Student: What is the starting design, and how does it sit on its target?

Tutor: It is a 73-residue helical minibinder against a DUF488 domain-containing protein from Methanoregulaceae. Every structure and binding effect here is a model prediction, not an experimental finding.

The target sequence is: MIKAKHIGDPVSADDGLRVLIEPAWPKDVGRTRAPLNMWLKDLAPSQKLFARLQDNTLNWGDFVLLYSVELEKNREYFPGLQDHNRNGGLTLLHASSDDDHNAAVALKMILEDEDRMAKDPRIV

The binder starts as: GVPELARQAEEAYRQLDALRKASGKHEVAQAVREFYEDFLRNVDPGGAEEQGRQQLFPLRFLTMMTEKILAAQ

Structure prediction before any mutation:
């Protein structure tokens, strides 16, 4: 199962691949010692879209849907992330003050929906 | 298979056009429609096997997003 955690949360042995999902590097995190494997900026929401979530001009549901559209441009990353999740775990990291509504939670939901849809016999 | 998914995508496209005009989910519906139209303009007519796989993701995405937008009404 894909995890979503704050980058400041304790590292767990079952986190597997730890991927930061932020459009910009978090200001309070030193780059050389950050407990992550990669910063996958190509899958982060655009800064413009992210700002609308942060200032509450875009509700959560609409944010997730618009983010889904942005993600389709970089969908080639999805198989690799799903492979890591199956072979040791995948943890998406955010630096938001909101643990429930952030880019990591949104991407987790979207990746899990993609996996569900790929297995749906009604579509294929 | 692909023919049925194409039919579903055409219906979803018509539903998105109606939703775009009716407001409510206007911005989301417009974004999904623009993605699909951009895909159609850029479809590579090359290798049939790769072309088939490439067509499944955009059609599936269009169908999925239309269902989500309708459910949010």
């Amino acid at each position: 199962m894909i995890k979503a955690k704050h980058i400041g949360d304790p590292v767990s042995a079952d986190d597997g691949l730890r991927v930061l999902i932020e459009p910009a590097w978090p200001k309070d995190v030193g780059r050389t010692r950050a407990p992550l494997n990669m910063w996958l900026k190509d899958l982060a929401p655009s800064q413009k879209l992210f700002a609308r979530l942060q200032d509450n001009t875009l509700n959560w549901g609409d944010f997730v849907l618009l983010y889904s559209v942005e993600l389709e441009k970089n969908r080639e990353y999805f198989p690799g992330l799903q492979d890591h999740n199956r072979n040791g775990g995948l943890t998406l990291l955010h630096a938001s003050s909101d643990d429930d509504h952030n880019a990591a939670v949104a991407l987790k939901m979207i990746l899990e929906d993609e996996d569900r849809m790929a297995k749906d016999p009604r579509i294929v | 298979g692909v023919p049925e998914l194409a039919r579903q995508a055409e219906e979803a496209y018509r539903q998105l056009d109606a939703l775009r005009k009716a407001s409510g989910k206007h911005e989301v519906a417009q974004a999904v429609r623009e993605f699909y139209e951009d895909f159609l303009r850029n479809v590579d007519p090359g290798g049939a096997e790769e072309q088939g796989r490439q067509q499944l993701f955009p059609l599936r995405f269009l169908t999925m997003m239309t269902e989500k937008i309708l459910a949010a009404q």

The binder's second and third helices lie against a helical face of the target. Binder V28, A31, F61 and M65 cover a greasy strip containing target L65, L66 and V69, while binder R60 and M64 meet target M117. Binder K25, E27 and K68 form salt bridges with target D62, R52 and D113, respectively. Each step makes several swaps in the parent sequence, the best design so far.

Student: Should I worry that G1W, V32Y and F35L might wreck binding?

Tutor: Yes, binding is predicted to worsen, and no reliable pose emerges. On the second helix, F35 rests against target E72, and V32 grazes target V69. Leucine gives up the flat ring, and tyrosine may crowd its neighbors. The terminal G1 has no lasting contact to lose.

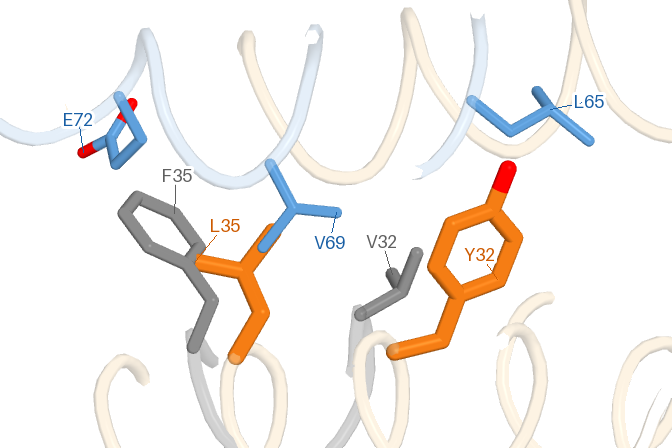
Binder swaps F35L and V32Y near target L65, V69 and E72, with old side chains gray, new ones orange and target residues blue. These views use one predicted model apiece and draw its polar contacts as dashes; the text follows the consensus of the predictions, so the two can differ.

Student: Does the E27Q, F35A, P58Y variant retain less affinity than the parent sequence?

Tutor: Yes, it is predicted to retain less, and its placement is uncertain. Glutamine keeps the length of second-helix E27 but lacks the charge that pairs with target R52. Alanine removes F35's ring, while third-helix P58 has no steady partner. Either lost contact could matter.

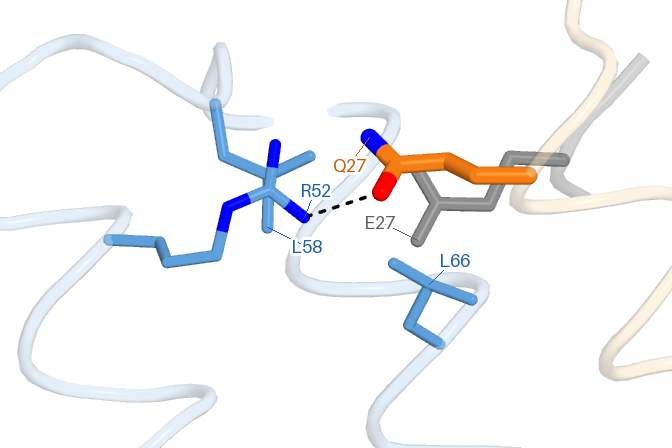
Binder swap E27Q beside target R52, L58 and L66.

Student: Can you tell me whether L5G, E27D and F35V improve affinity?

Tutor: No, predicted affinity drops sharply, with no dependable pose. Aspartate keeps the charge but may fall short of target R52, and valine offers target E72 less surface. L5 makes no steady target contact, though glycine could loosen the first helix.

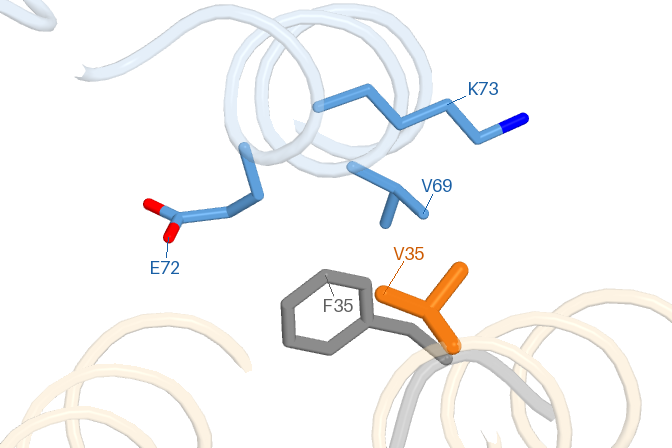
Binder swap F35V near target V69, E72 and K73, with the variant laid onto the parent's pose.

Student: Might Q55E, P58F and R60G damage binding?

Tutor: No, they should enhance it, according to the prediction, and this becomes the parent sequence. All three are on the third helix. Position 60 gives up its packing against target M117 and I123, while positions 55 and 58 have no steady contact before or after.

The binder shifts: K25 gains target L65, F35 gains target K73, and M65 gains target V69, while V28 leaves target D62 and F61 leaves target S68. Replacing proline may regularize the helix, but no swap can be credited alone.

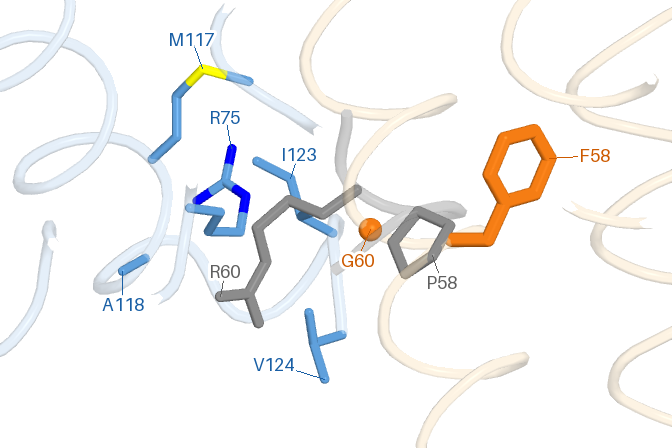
Binder swaps R60G and P58F, with target R75, M117, A118, I123 and V124.

Student: With E27L, M64K and A72I, is less affinity retained?

Tutor: Yes, far less in the prediction, and the pose is unresolved. Leucine cannot form a salt bridge with target R52. On the third helix, lysine puts a charge where M64 meets the nonpolar target M117, and isoleucine enlarges A72, which only brushes target L65.

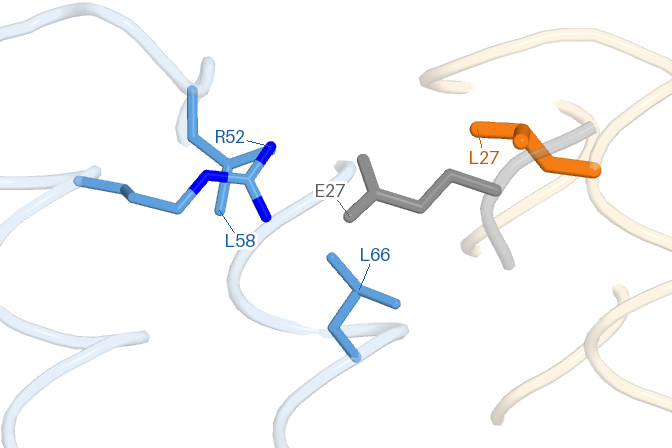
Binder swap E27L near target R52, L58 and L66, with the variant laid onto the parent's pose.

Student: Does affinity improve with K25H, E27M and A31L?

Tutor: No, computed affinity falls steeply, and no convincing placement appears. K25, in the loop before the second helix, pairs with target D62. Shorter, mostly neutral histidine and uncharged methionine probably forfeit that bridge and the one to target R52. Leucine may also overfill A31's spot against target V69.

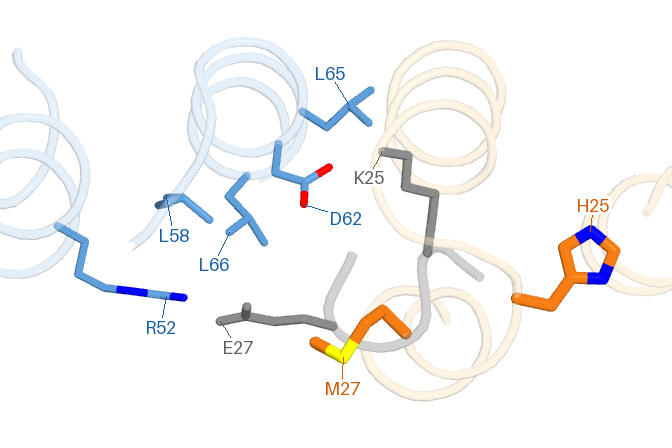
Binder swaps E27M and K25H near target R52, D62, L65 and L66, with the variant laid onto the parent's pose.

Student: I'm worried A31I, F35K and A72W might hurt binding. Should I be?

Tutor: Yes, binding is predicted to be much worse, with no trustworthy pose. Two small alanines become bulky beside target V69 and L65. Lysine at 35 could pair with target E72, but it loses the ring and may repel target K73.

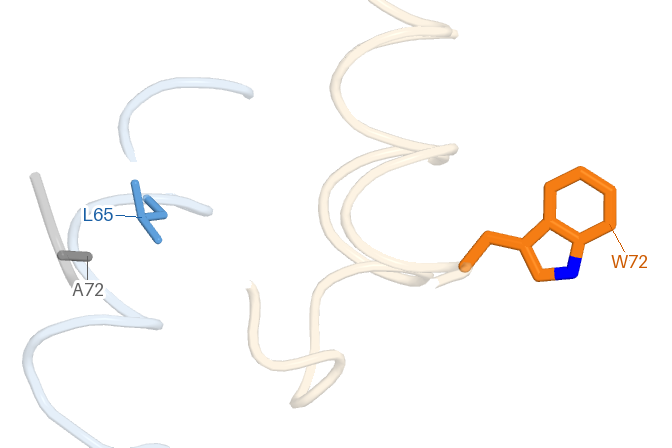
Binder swap A72W near target L65, with the variant laid onto the parent's pose.

Student: Does the K25P, M64R, K68R variant hold less affinity?

Tutor: Yes, it is expected to hold much less, and its position is unclear. Proline removes the charge facing target D62, and arginine adds one beside target M117. Third-helix K68 touches target L65 and S68 and bridges to D113; arginine preserves its charge but changes its shape.

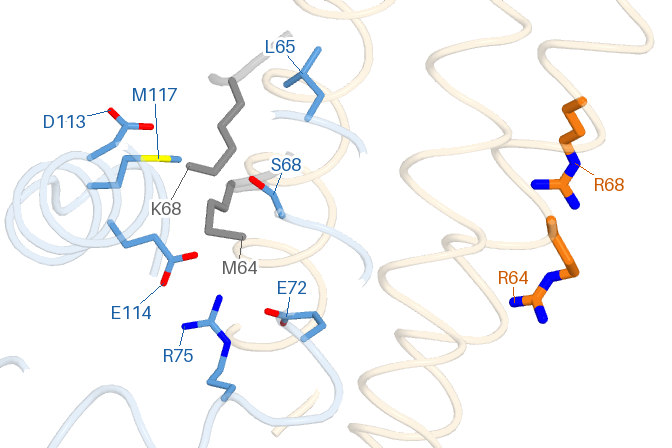
Binder swaps K68R and M64R near target L65, D113 and M117, with the variant laid onto the parent's pose.

Student: Would F61Y, M64Q and K68Q raise affinity?

Tutor: No, modelled affinity drops a long way, without a settled pose. These swaps add a hydroxyl where third-helix F61 lies on target V69 and E72, put an amide by target M117, and remove the charge facing target D113. Burying polar groups without partners could be costly.

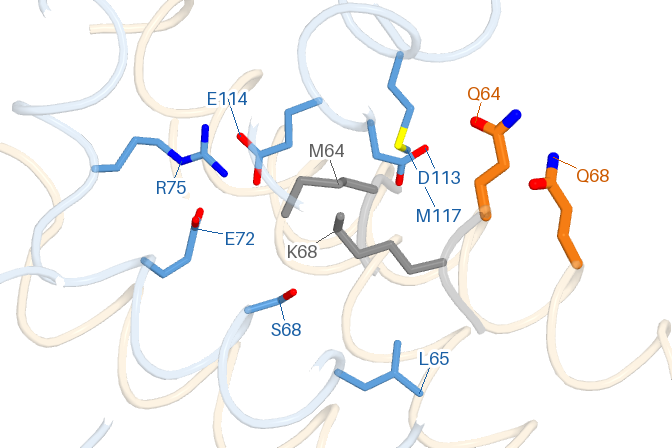
Binder swaps K68Q and M64Q near target S68, D113 and M117, with the variant laid onto the parent's pose.

Student: Should E27H, V32A and F57L make me fear for binding?

Tutor: Yes, a large loss is predicted, and the binder cannot be placed reliably. Histidine removes the negative partner of target R52, and alanine shrinks a side chain that hardly reaches target V69. Third-helix F57 lies along target E72 and R75, whose long side chains may suit a ring better than leucine.

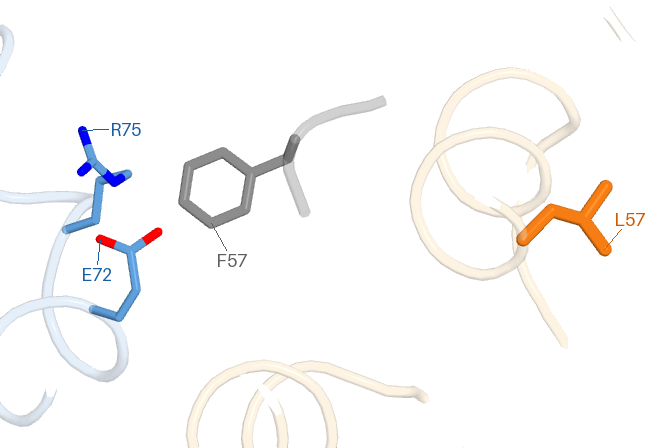
Binder swap F57L near target E72 and R75, with the variant laid onto the parent's pose.

Student: Do A31L, M64R and A72V leave less affinity than the parent sequence has?

Tutor: Yes, far less is predicted, again without a credible pose. Both alanines grow, beside target V69 and L65, and a charge faces target M117. Lysine, arginine and glutamine at 64 all appear in losing variants, suggesting a nonpolar preference, though none appears alone.

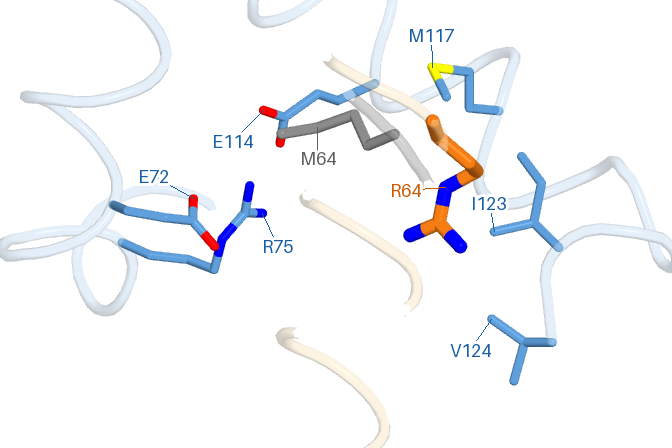
Binder swap M64R near target E114, M117 and I123, with the variant laid onto the parent's pose.

Student: Can you say whether E27D, F57Y and A72F improve affinity?

Tutor: No, predicted affinity declines heavily, and the arrangement is uncertain. The acid facing target R52 shortens, the ring against target E72 and R75 gains a hydroxyl, and a large ring arrives near target L65. Two swaps look conservative, but reach and fit can matter as much as chemical class.

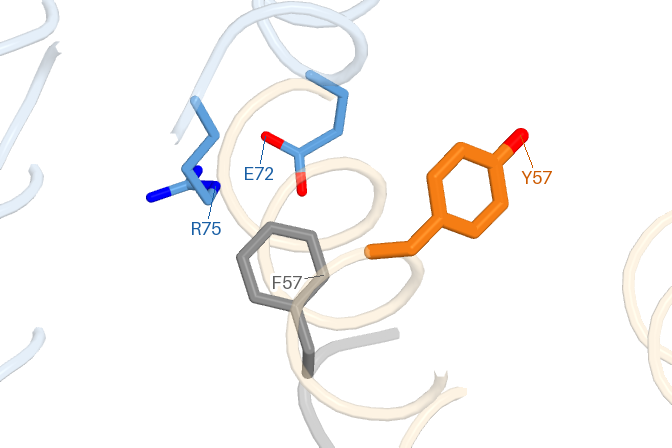
Binder swap F57Y near target E72 and R75, with the variant laid onto the parent's pose.

Student: Could E27D, A31K and I69M spoil binding?

Tutor: Yes, binding is predicted to suffer greatly, with no firm pose. Besides the shortened acid, lysine brings bulk and charge against the nonpolar target V69. Late in the third helix, flexible methionine replaces the branched I69 on target L65.

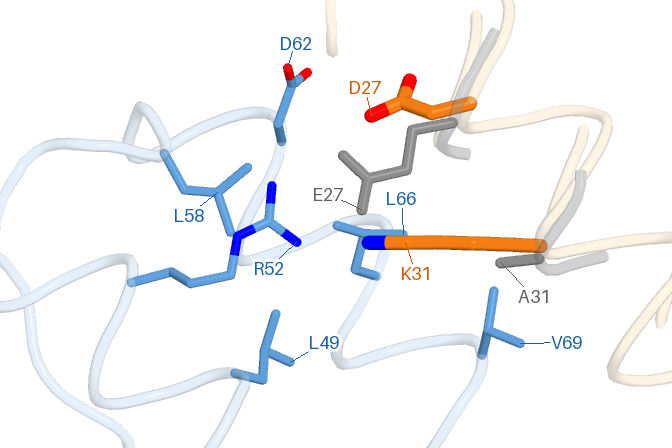
Binder swaps E27D and A31K near target R52, L66 and V69, with the variant laid onto the parent's pose.

Student: Does the R20L, G47V, I69V variant retain less affinity?

Tutor: No, it is predicted to hold far more, and it becomes the parent sequence. Binder V69 keeps isoleucine's contact with target L65 and adds target G61. First-helix L20 just grazes target L65, where arginine had no steady contact, and loop position 47 still has none.

The binder also shifts. F57 leaves target R75 for E114, M117 and A118, while A31 and F61 come off target V69. In this pose, F58 lies on target S68, V69 and E72. The smaller valine may allow a closer approach, but the three swaps share the result.

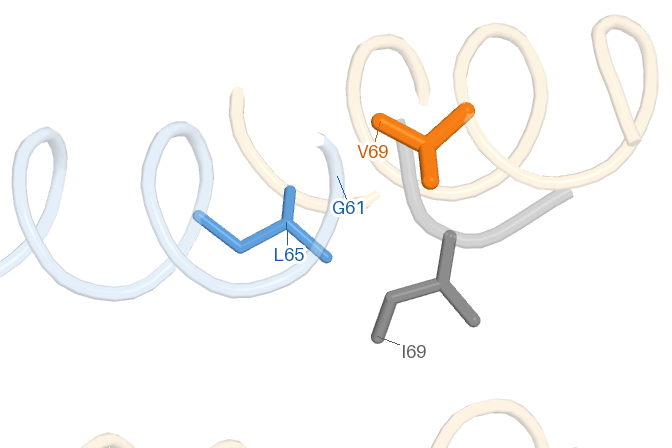
Binder swap I69V beside target G61 and L65, with the parent laid onto the variant's pose.

Student: Is affinity improved by Q54E, L62A and K68R?

Tutor: No, computed affinity drops. On the third helix, position 54 loses target R75 despite the complementary charge, and position 62 loses target L65. R68 keeps the bridge to target D113 and adds packing on target V64 and L65.

The pose moves too: binder A31 and F61 return to target V69, and F57 goes from target E114 and M117 back to R75. Leucine 62 may help hold the parent's arrangement.

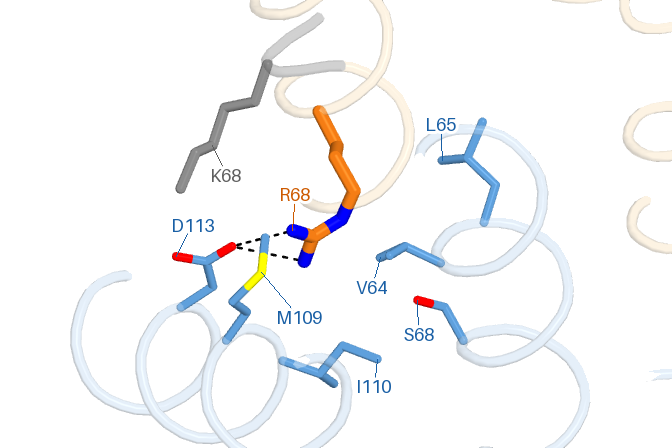
Binder swap K68R among target V64, L65, S68 and D113.

Student: Need I worry about binding with V32I, F57Y and F61L?

Tutor: Yes, it is predicted to worsen greatly. Position 32 still only skims target V69. Y57 hydrogen-bonds to target E72, R75 and E114, but loses A118. Where F61 nestles among target I110, D113, E114 and M117, leucine meets only target E72.

As the binder shifts, K25, E27 and F58 also lose packing, despite gains by L56, M64 and M65. The new hydrogen bonds apparently cannot make up for the lost fit.

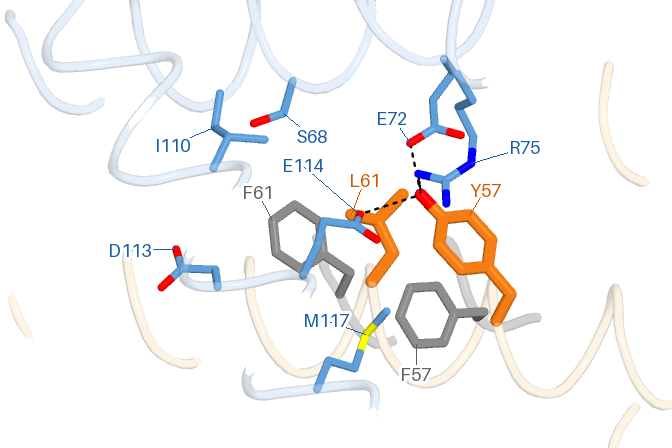
Binder swaps F57Y and F61L among target E72, R75, I110, E114 and M117.

Student: Does the E27F, F57W, M65Y variant keep less affinity?

Tutor: Yes, much less is predicted. F27 loses the salt bridge and scarcely reaches target R52 or L66. W57 keeps target E114 but trades M117 and A118 for I123. Third-helix Y65 leaves target M109, packs on target V64, L65 and I110, and hydrogen-bonds to D113.

Meanwhile, binder F61 loses target I110 and L62 loses target L65, so tyrosine may be crowding out its neighbors.

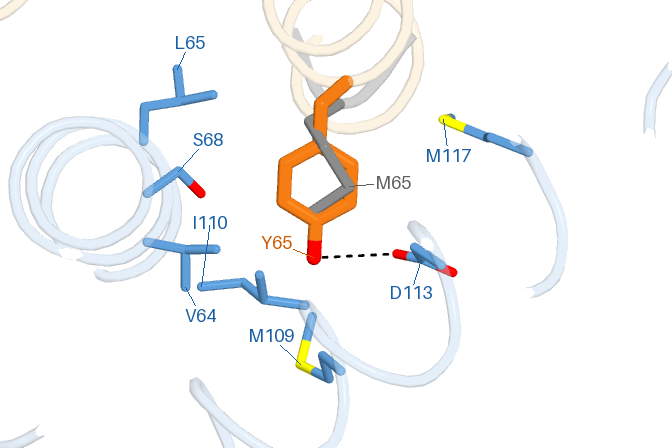
Binder swap M65Y among target V64, L65, M109, I110 and D113.

Student: Which design is best overall?

Tutor: The one carrying Q55E, P58F and R60G plus R20L, G47V and I69V. It is predicted to bind far better than the start, with a confidently modelled interface.

Its sequence is: GVPELARQAEEAYRQLDALLKASGKHEVAQAVREFYEDFLRNVDPGVAEEQGRQELFFLGFLTMMTEKVLAAQ

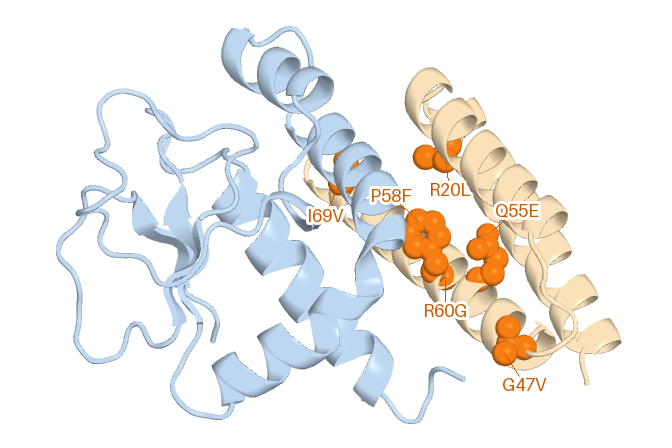
The final complex, with the target pale blue, the binder pale orange and side chains that differ from the start as orange spheres.

Student: So what does this target want from a binder?

Tutor: The predictions favor nonpolar packing flanked by salt bridges. Binder F57 and F61 cover the target patch spanning I110, E114, M117 and A118, with M65 on target M109. Binder F35 and F58 lie over target V69 and E72. Binder V28, L62, T66 and V69 gather around target L65, with compact valine favored at 69.

For charges, they favor lysine at 25 for target D62, full-length glutamate at 27 for target R52, and lysine at 68 for target D113.

They disfavor replacing E27 or the phenylalanines at 35, 57 and 61, enlarging A31 or A72, and making position 64 polar. Because swaps always come in groups, these preferences are inferences. Extra hydrogen bonds offer no assurance of better predicted binding when the surrounding packing suffers.